Biochemist: The target is an ArsR family transcriptional regulator from Alphaproteobacteria: METKDAADMLAALSYEARLMIFRYLVRMGPEGACAGDIAKDCEITASTLSHHLNQMRNAGLIERTRQSRSLIYVANFNSMNALIDFLSDECCNGQPELCR

The starting nanobody, numbered sequentially like the target, is: ELQLVESGGGLVQAGGSLTVSCAASGRFFSIYDLGWSRQAPGKERELVAGITYKGRTAYADSVKGRFTISRDNAKNTLYLQMNSLKPEDTAMYYCAALSGWISLETFLDSAQYWGQGTQVTVSG

Co-folded model of the target and the binder:
Amino acid sequence: METKDAADMLAALSYEARLMIFRYLVRMGPEGACAGDIAKDCEITASTLSHHLNQMRNAGLIERTRQSRSLIYVANFNSMNALIDFLSDECCNGQPELCR
Amino acid sequence: ELQLVESGGGLVQAGGSLTVSCAASGRFFSIYDLGWSRQAPGKERELVAGITYKGRTAYADSVKGRFTISRDNAKNTLYLQMNSLKPEDTAMYYCAALSGWISLETFLDSAQYWGQGTQVTVSG
């Protein structure tokens, strides 16, 4: 993972609503959710949600796929794991127990 | 937001070798899990090989030992080296990407991006 990509992901997650949306999509797993369900369950207006989803997609945190007539949003699980690994890489001057 | 384009298909004799490639455009290639599937006329699409973003590989039993999947993140390219080709390997080969590989059985259902395919024909 490049440092620029990690920085963009962290910047996108540095807002409470986007953190909530991301955690929601992680809980939904690989099946994801449509924007209507995200808006309802996260209590976010449709216009505000659309803006957040675009920022999160551009940062590589979520994907959008078409299923039948609906657009489904799915968390990018590899992005989450790669970001965690990036932050802990070469951890603690060879003392990995400090990074648990 | 990954676009995938396959190349390198063609006609090859049984027992021969061929490498197909998948060029990706877009951002974040290095964090996608990638795979090759194939579809012969009148058959369902089947997974041939997969490679995770960390480099762990898996193969269908029908190609294990003959096919090698690899990725080059610097070139945004996925490869499939096919050796000891058989007529039953004749198919359209498709490149695929997804953001979380659970199992070989679910790869086809979970893939988020697909290429248009490249034809491989094995004669003899």

Structural biologist: All structures and mutation effects here are computed predictions, not measurements.

Biochemist: In the binder's CDR3, L98 only grazes target N78. Is L98I beneficial, detrimental or neutral?

Structural biologist: Neutral, as predicted from the structure. Isoleucine makes the same marginal contact, and the starting design remains the running best.

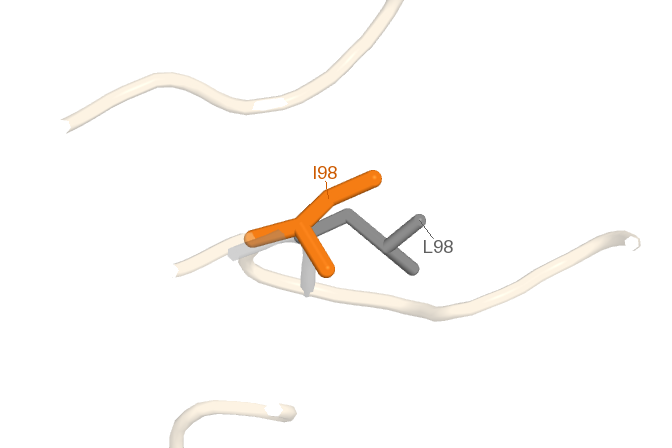
L98I is shown with the old side chain gray and the new one orange, with no target residue (blue in other close-ups) near enough to draw. Dashes in these pictures mark polar contacts in a single prediction; the text counts only contacts that most of the models share.

Biochemist: D33 in CDR1 hydrogen-bonds to target N78. Is D33L a gain or a loss?

Structural biologist: A large predicted loss. No reliable bound arrangement emerges, perhaps because leucine's side chain cannot form that bond.

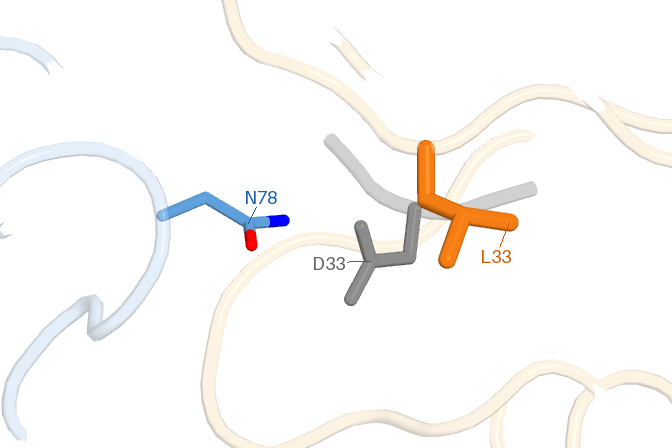
D33L is shown with target N78.

Biochemist: S110 in CDR3 has no consistent target contact. Does S110Y damage binding?

Structural biologist: It doesn't; predicted binding improves. Tyrosine rests against target P30 and hydrogen-bonds to E31, apparently spanning a gap too wide for serine. This mutant becomes the running best.

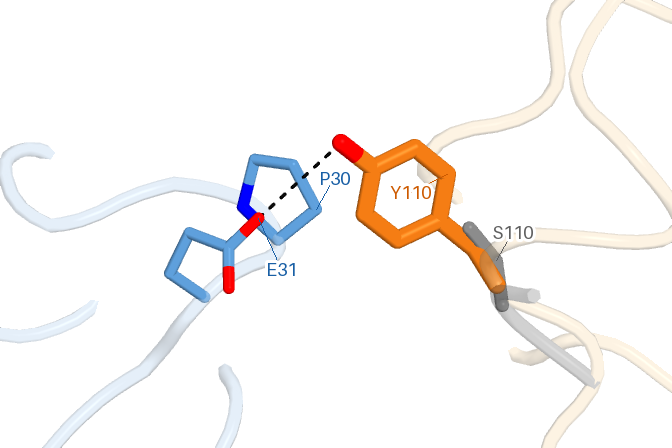
S110Y is shown with target P30 and E31.

Biochemist: I31 in CDR1 has a backbone hydrogen bond to target N78 and lies against S79. How would you label I31L?

Structural biologist: Strongly beneficial in the prediction, so it joins S110Y in the running best. Both contacts persist, and binder W101 now meets target V26. Leucine's shape may let the loops settle better.

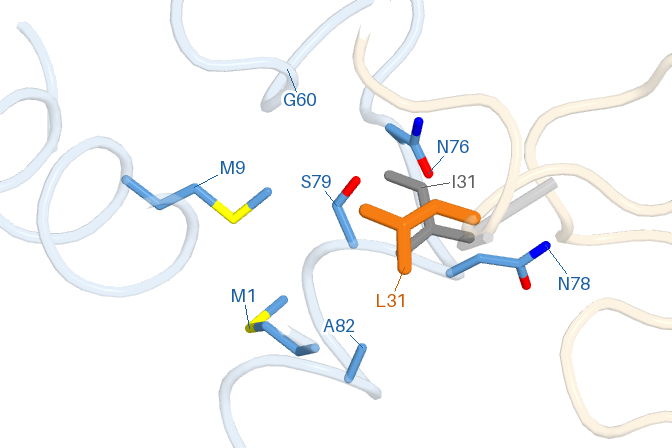
I31L is shown with target residues including N78 and S79.

Biochemist: R27 in CDR1 forms salt bridges with target D5 and D8, near the similarly charged K4. Is R27H a gain or a loss?

Structural biologist: A predicted loss. Histidine holds no lasting contact, probably being too short and too weakly charged to engage the aspartates.

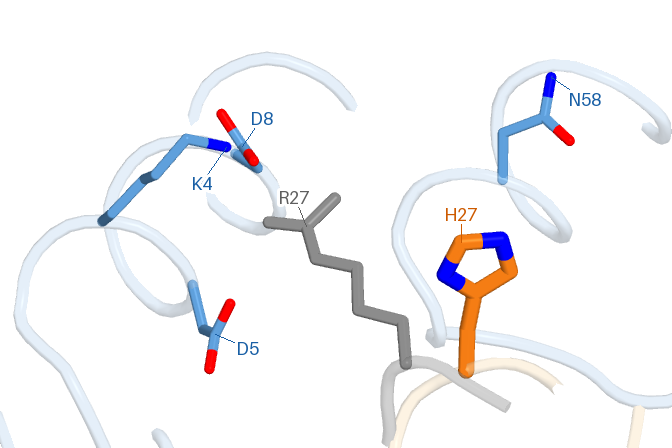
R27H is shown with target K4, D5, D8 and N58.

Biochemist: Y32 in CDR1 leans on target E63 and hydrogen-bonds to it. Does Y32W damage binding?

Structural biologist: It does; predicted binding suffers greatly. Tryptophan still touches E63 but loses the hydrogen bond. Binder S99 also parts from target E63, and binder W101 from target V26 and G29, suggesting that the larger ring disturbs CDR3.

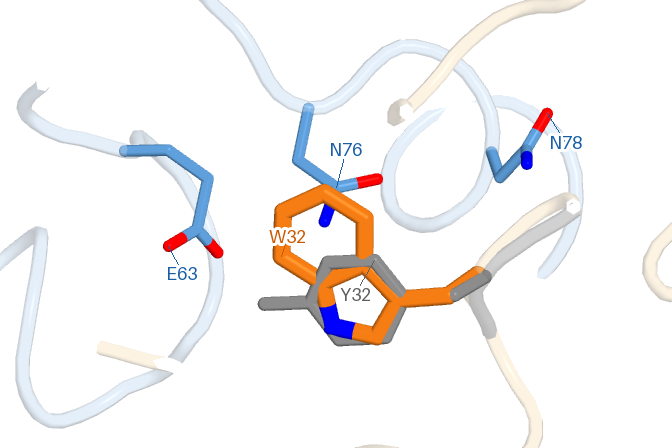
Y32W is shown with target E63, N76 and N78.

Biochemist: Binder Y110 touches target P30 and hydrogen-bonds to E31. Is Y110F beneficial, detrimental or neutral?

Structural biologist: Neutral in the prediction, so tyrosine stays. Phenylalanine lies against both residues without the hydrogen bond, while binder W101 loses contact with target V26, G29 and P30. The ring seems to matter more than its hydroxyl.

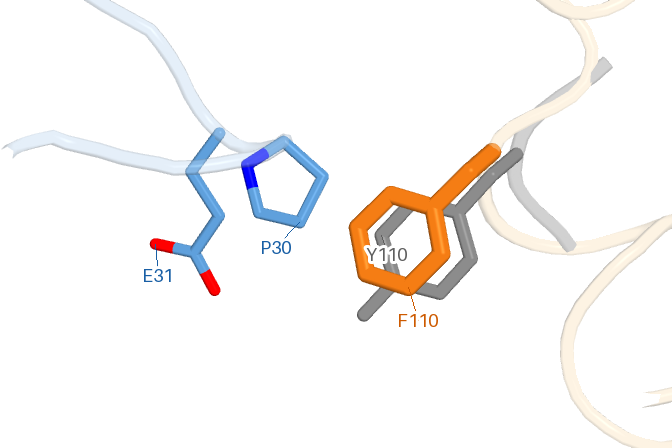
Y110F is shown with target P30 and E31.

Biochemist: Binder L31 has the backbone bond to target N78 and contacts S79. Is L31V a gain or a loss?

Structural biologist: A computed loss. Valine keeps both interactions and adds packing against N78, so the contacts don't explain it. Like isoleucine, it branches right beside the backbone, which may suit this loop poorly.

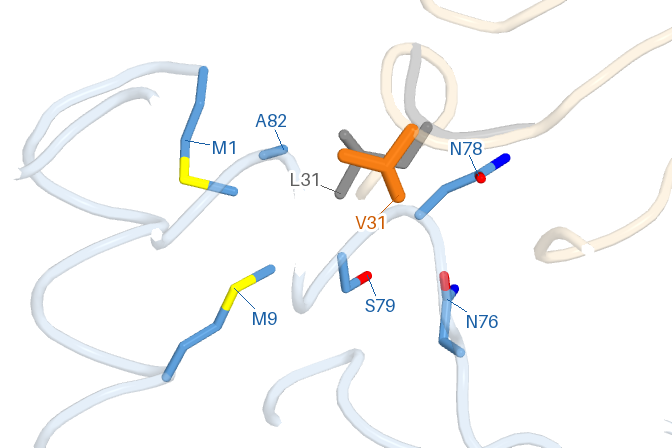
L31V is shown with target residues including N78 and S79.

Biochemist: G100 in CDR3 just brushes target F77 and N78. Does G100L harm binding?

Structural biologist: It does; modelled binding falls sharply. Leucine presses against F77, but binder S99 loses its backbone pairing with target F77 and its contact with E63, though it gains a backbone bond to N78. Binder W101 also leaves target V26. The added bulk probably displaces the loop.

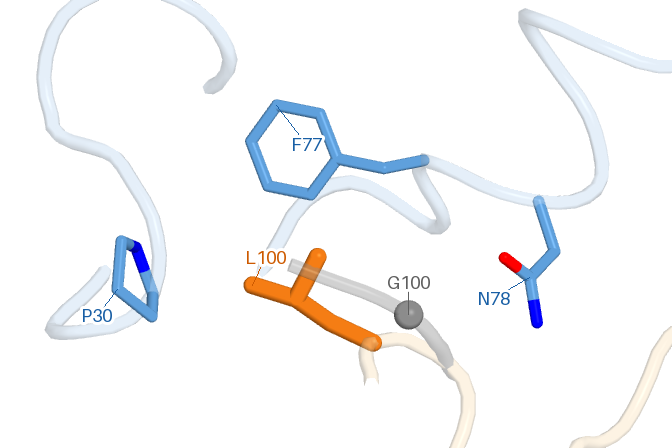
G100L is shown with target P30, F77 and N78.

Biochemist: W101 in CDR3 nestles against target V26, G29, P30, A75 and F77, and hydrogen-bonds to A75's backbone. Which label fits W101L?

Structural biologist: Neutral, by prediction, and tryptophan stays. Leucine merely skims target N78, and binder Y110 loses its bond to target E31. The contacts don't explain this tolerance, although W101's shifting partners across mutants suggest it is loosely seated.

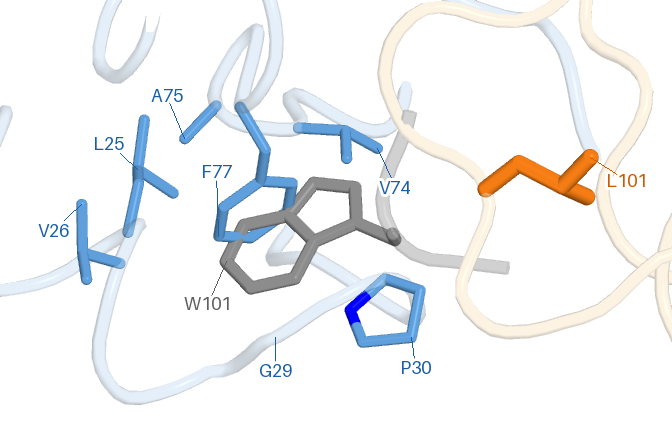
W101L is shown with target residues including V26, G29, P30, A75 and F77.

Biochemist: Binder R27 pairs with target D5 and D8, close to K4. Is R27K a gain or a loss?

Structural biologist: A loss in predicted binding. Lysine finds no stable partner, and binder F28 loses contact with target D5 and M9. Positive charge alone seems insufficient; arginine's reach and forked end probably help it bridge the aspartates.

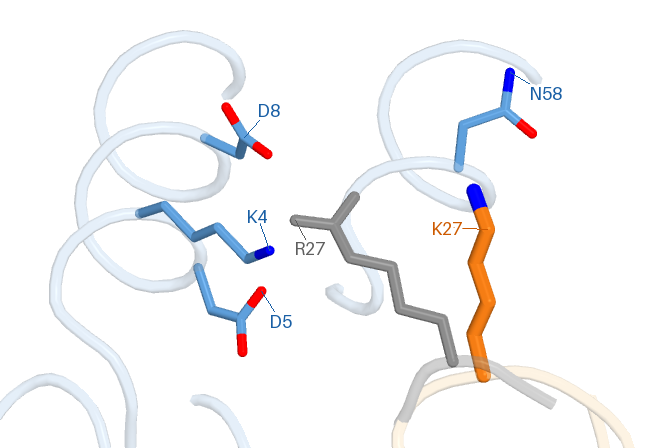
R27K is shown with target K4, D5, D8 and N58.

Biochemist: L104 in CDR3 makes no sustained contact with the target. Does L104F damage binding?

Structural biologist: It doesn't; computed binding improves, and L104F enters the running best. Phenylalanine makes no sustained contact either, while binder S99 separates from target E63, and binder W101 from target V26 and G29. These contacts leave the gain unexplained; an effect on loop shape is possible.

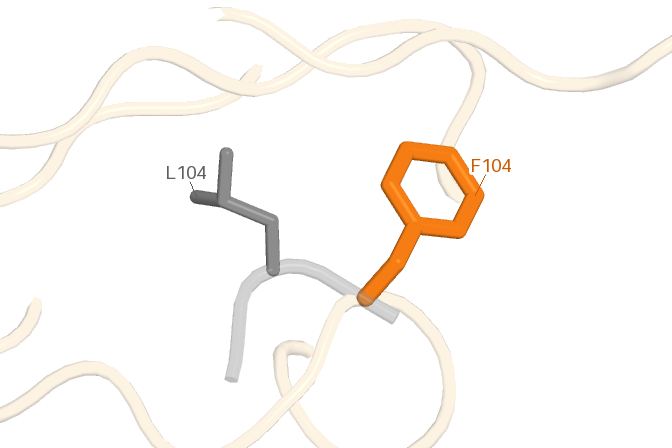
L104F is shown with no target residue near enough to draw.

Biochemist: Binder Y110 sits against target P30 and bonds to E31. Is the reversion Y110S beneficial, detrimental or neutral?

Structural biologist: Detrimental in the prediction. Serine gives up both contacts, supporting the idea that a ring is useful here.

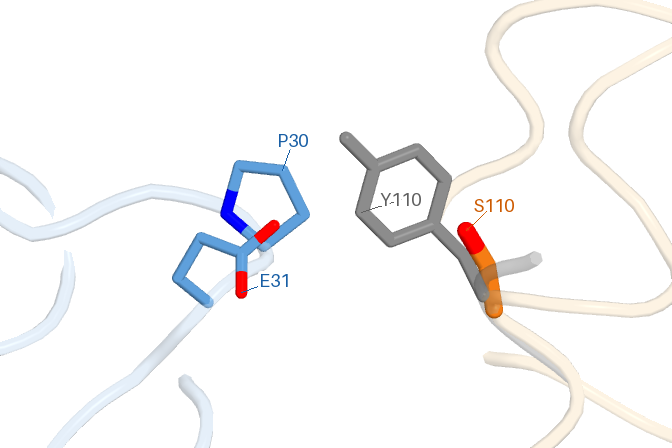
Y110S is shown with target P30 and E31.

Biochemist: K54 in CDR2 forms a salt bridge with target D85. Is K54R a gain or a loss?

Structural biologist: Seemingly neither; a predicted wash, so lysine stays. Arginine preserves the bridge, suggesting that either positive side chain serves.

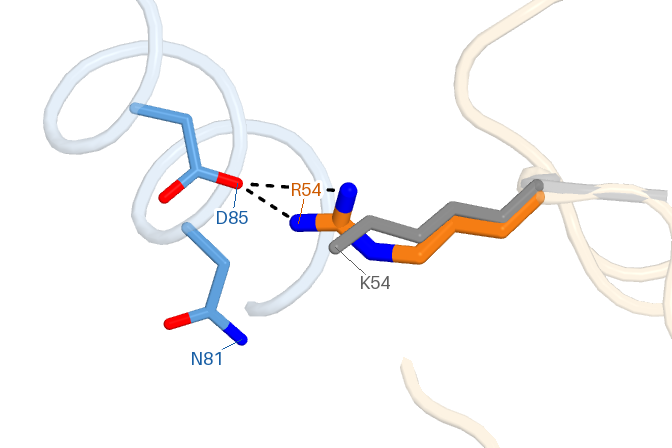
K54R is shown with target N81 and D85.

Biochemist: F28 in CDR1 lies across target D5, M9, A59 and G60. Does F28Y hurt binding?

Structural biologist: It doesn't; expected binding is stable, and phenylalanine stays. Tyrosine keeps those contacts and adds a hydrogen bond to A59's backbone, which may only repay the cost of stripping water from the hydroxyl.

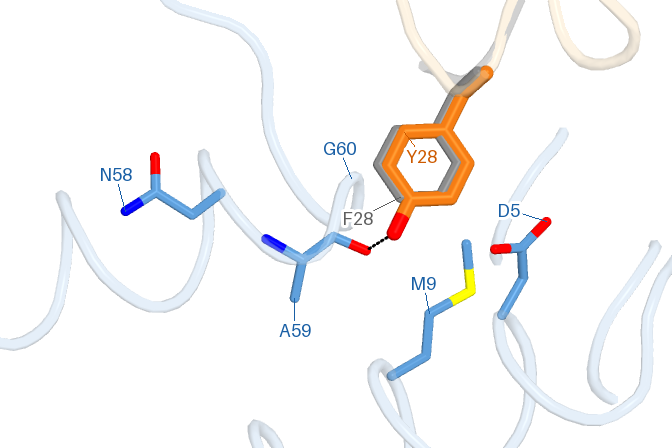
F28Y is shown with target D5, M9, N58, A59 and G60.

Biochemist: Binder L31 touches target S79 and has its backbone bond to N78. Which label fits the reversion L31I?

Structural biologist: Detrimental, as modelled. The contacts are unchanged and offer no explanation, but the result again fits a penalty for branching beside the backbone.

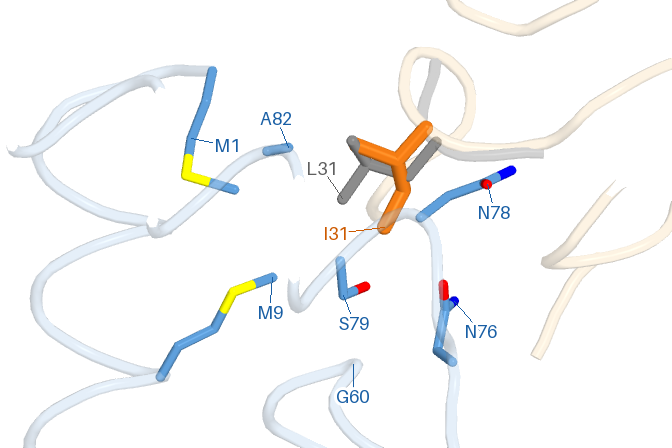
L31I is shown with target residues including N78 and S79.

Biochemist: Binder D33 hydrogen-bonds to target N78. Is D33N a gain or a loss?

Structural biologist: A large predicted loss. Asparagine keeps the bond, and binder S99 even gains contact with target E63 and a backbone bond to N78, so the contacts don't account for it. Since leucine also fares badly, aspartate's charge may matter, perhaps by organizing the binder's loops.

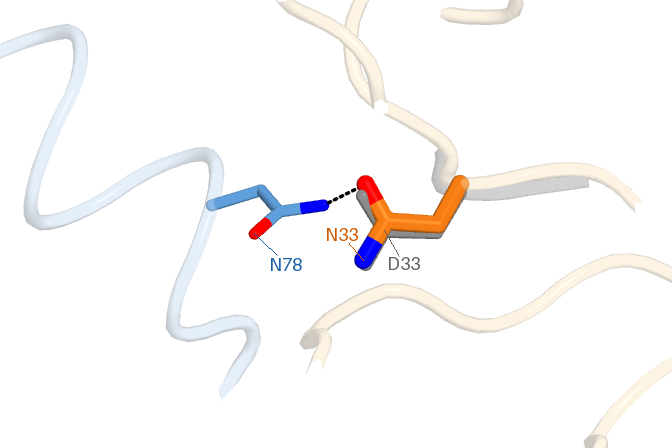
D33N is shown with target N78.

Biochemist: Which design is best overall?

Structural biologist: The I31L+L104F+S110Y mutant, which has a confidently modelled interface and is predicted to bind far better than the start: ELQLVESGGGLVQAGGSLTVSCAASGRFFSLYDLGWSRQAPGKERELVAGITYKGRTAYADSVKGRFTISRDNAKNTLYLQMNSLKPEDTAMYYCAALSGWISFETFLDYAQYWGQGTQVTVSG

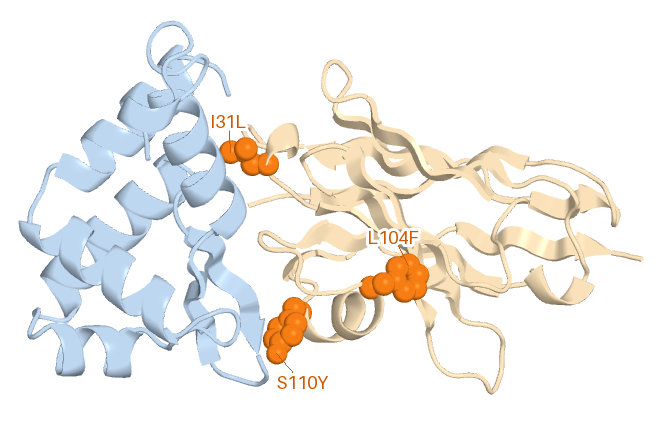
The final complex is shown with the target pale blue, the binder pale orange and the side chains that differ from the start as orange spheres.

Biochemist: What does this target want from a binder?

Structural biologist: The predictions favor an interface centered on target N78, held by binder D33 and backbone bonds from L31 and S99. Around it, they favor binder R27 against target D5 and D8, binder Y32 against target E63, and an aromatic ring at binder position 110 against target P30. Binder F104 is also preferred, apparently for an indirect effect.

On the binder, phenylalanine or tyrosine serves at 28, lysine or arginine at 54, leucine or isoleucine at 98, and tryptophan or leucine at 101. The predictions argue against isoleucine or valine at 31, histidine or lysine at 27 and serine at 110, and most strongly against removing the charge at 33, enlarging Y32 to tryptophan or replacing G100 with bulky leucine.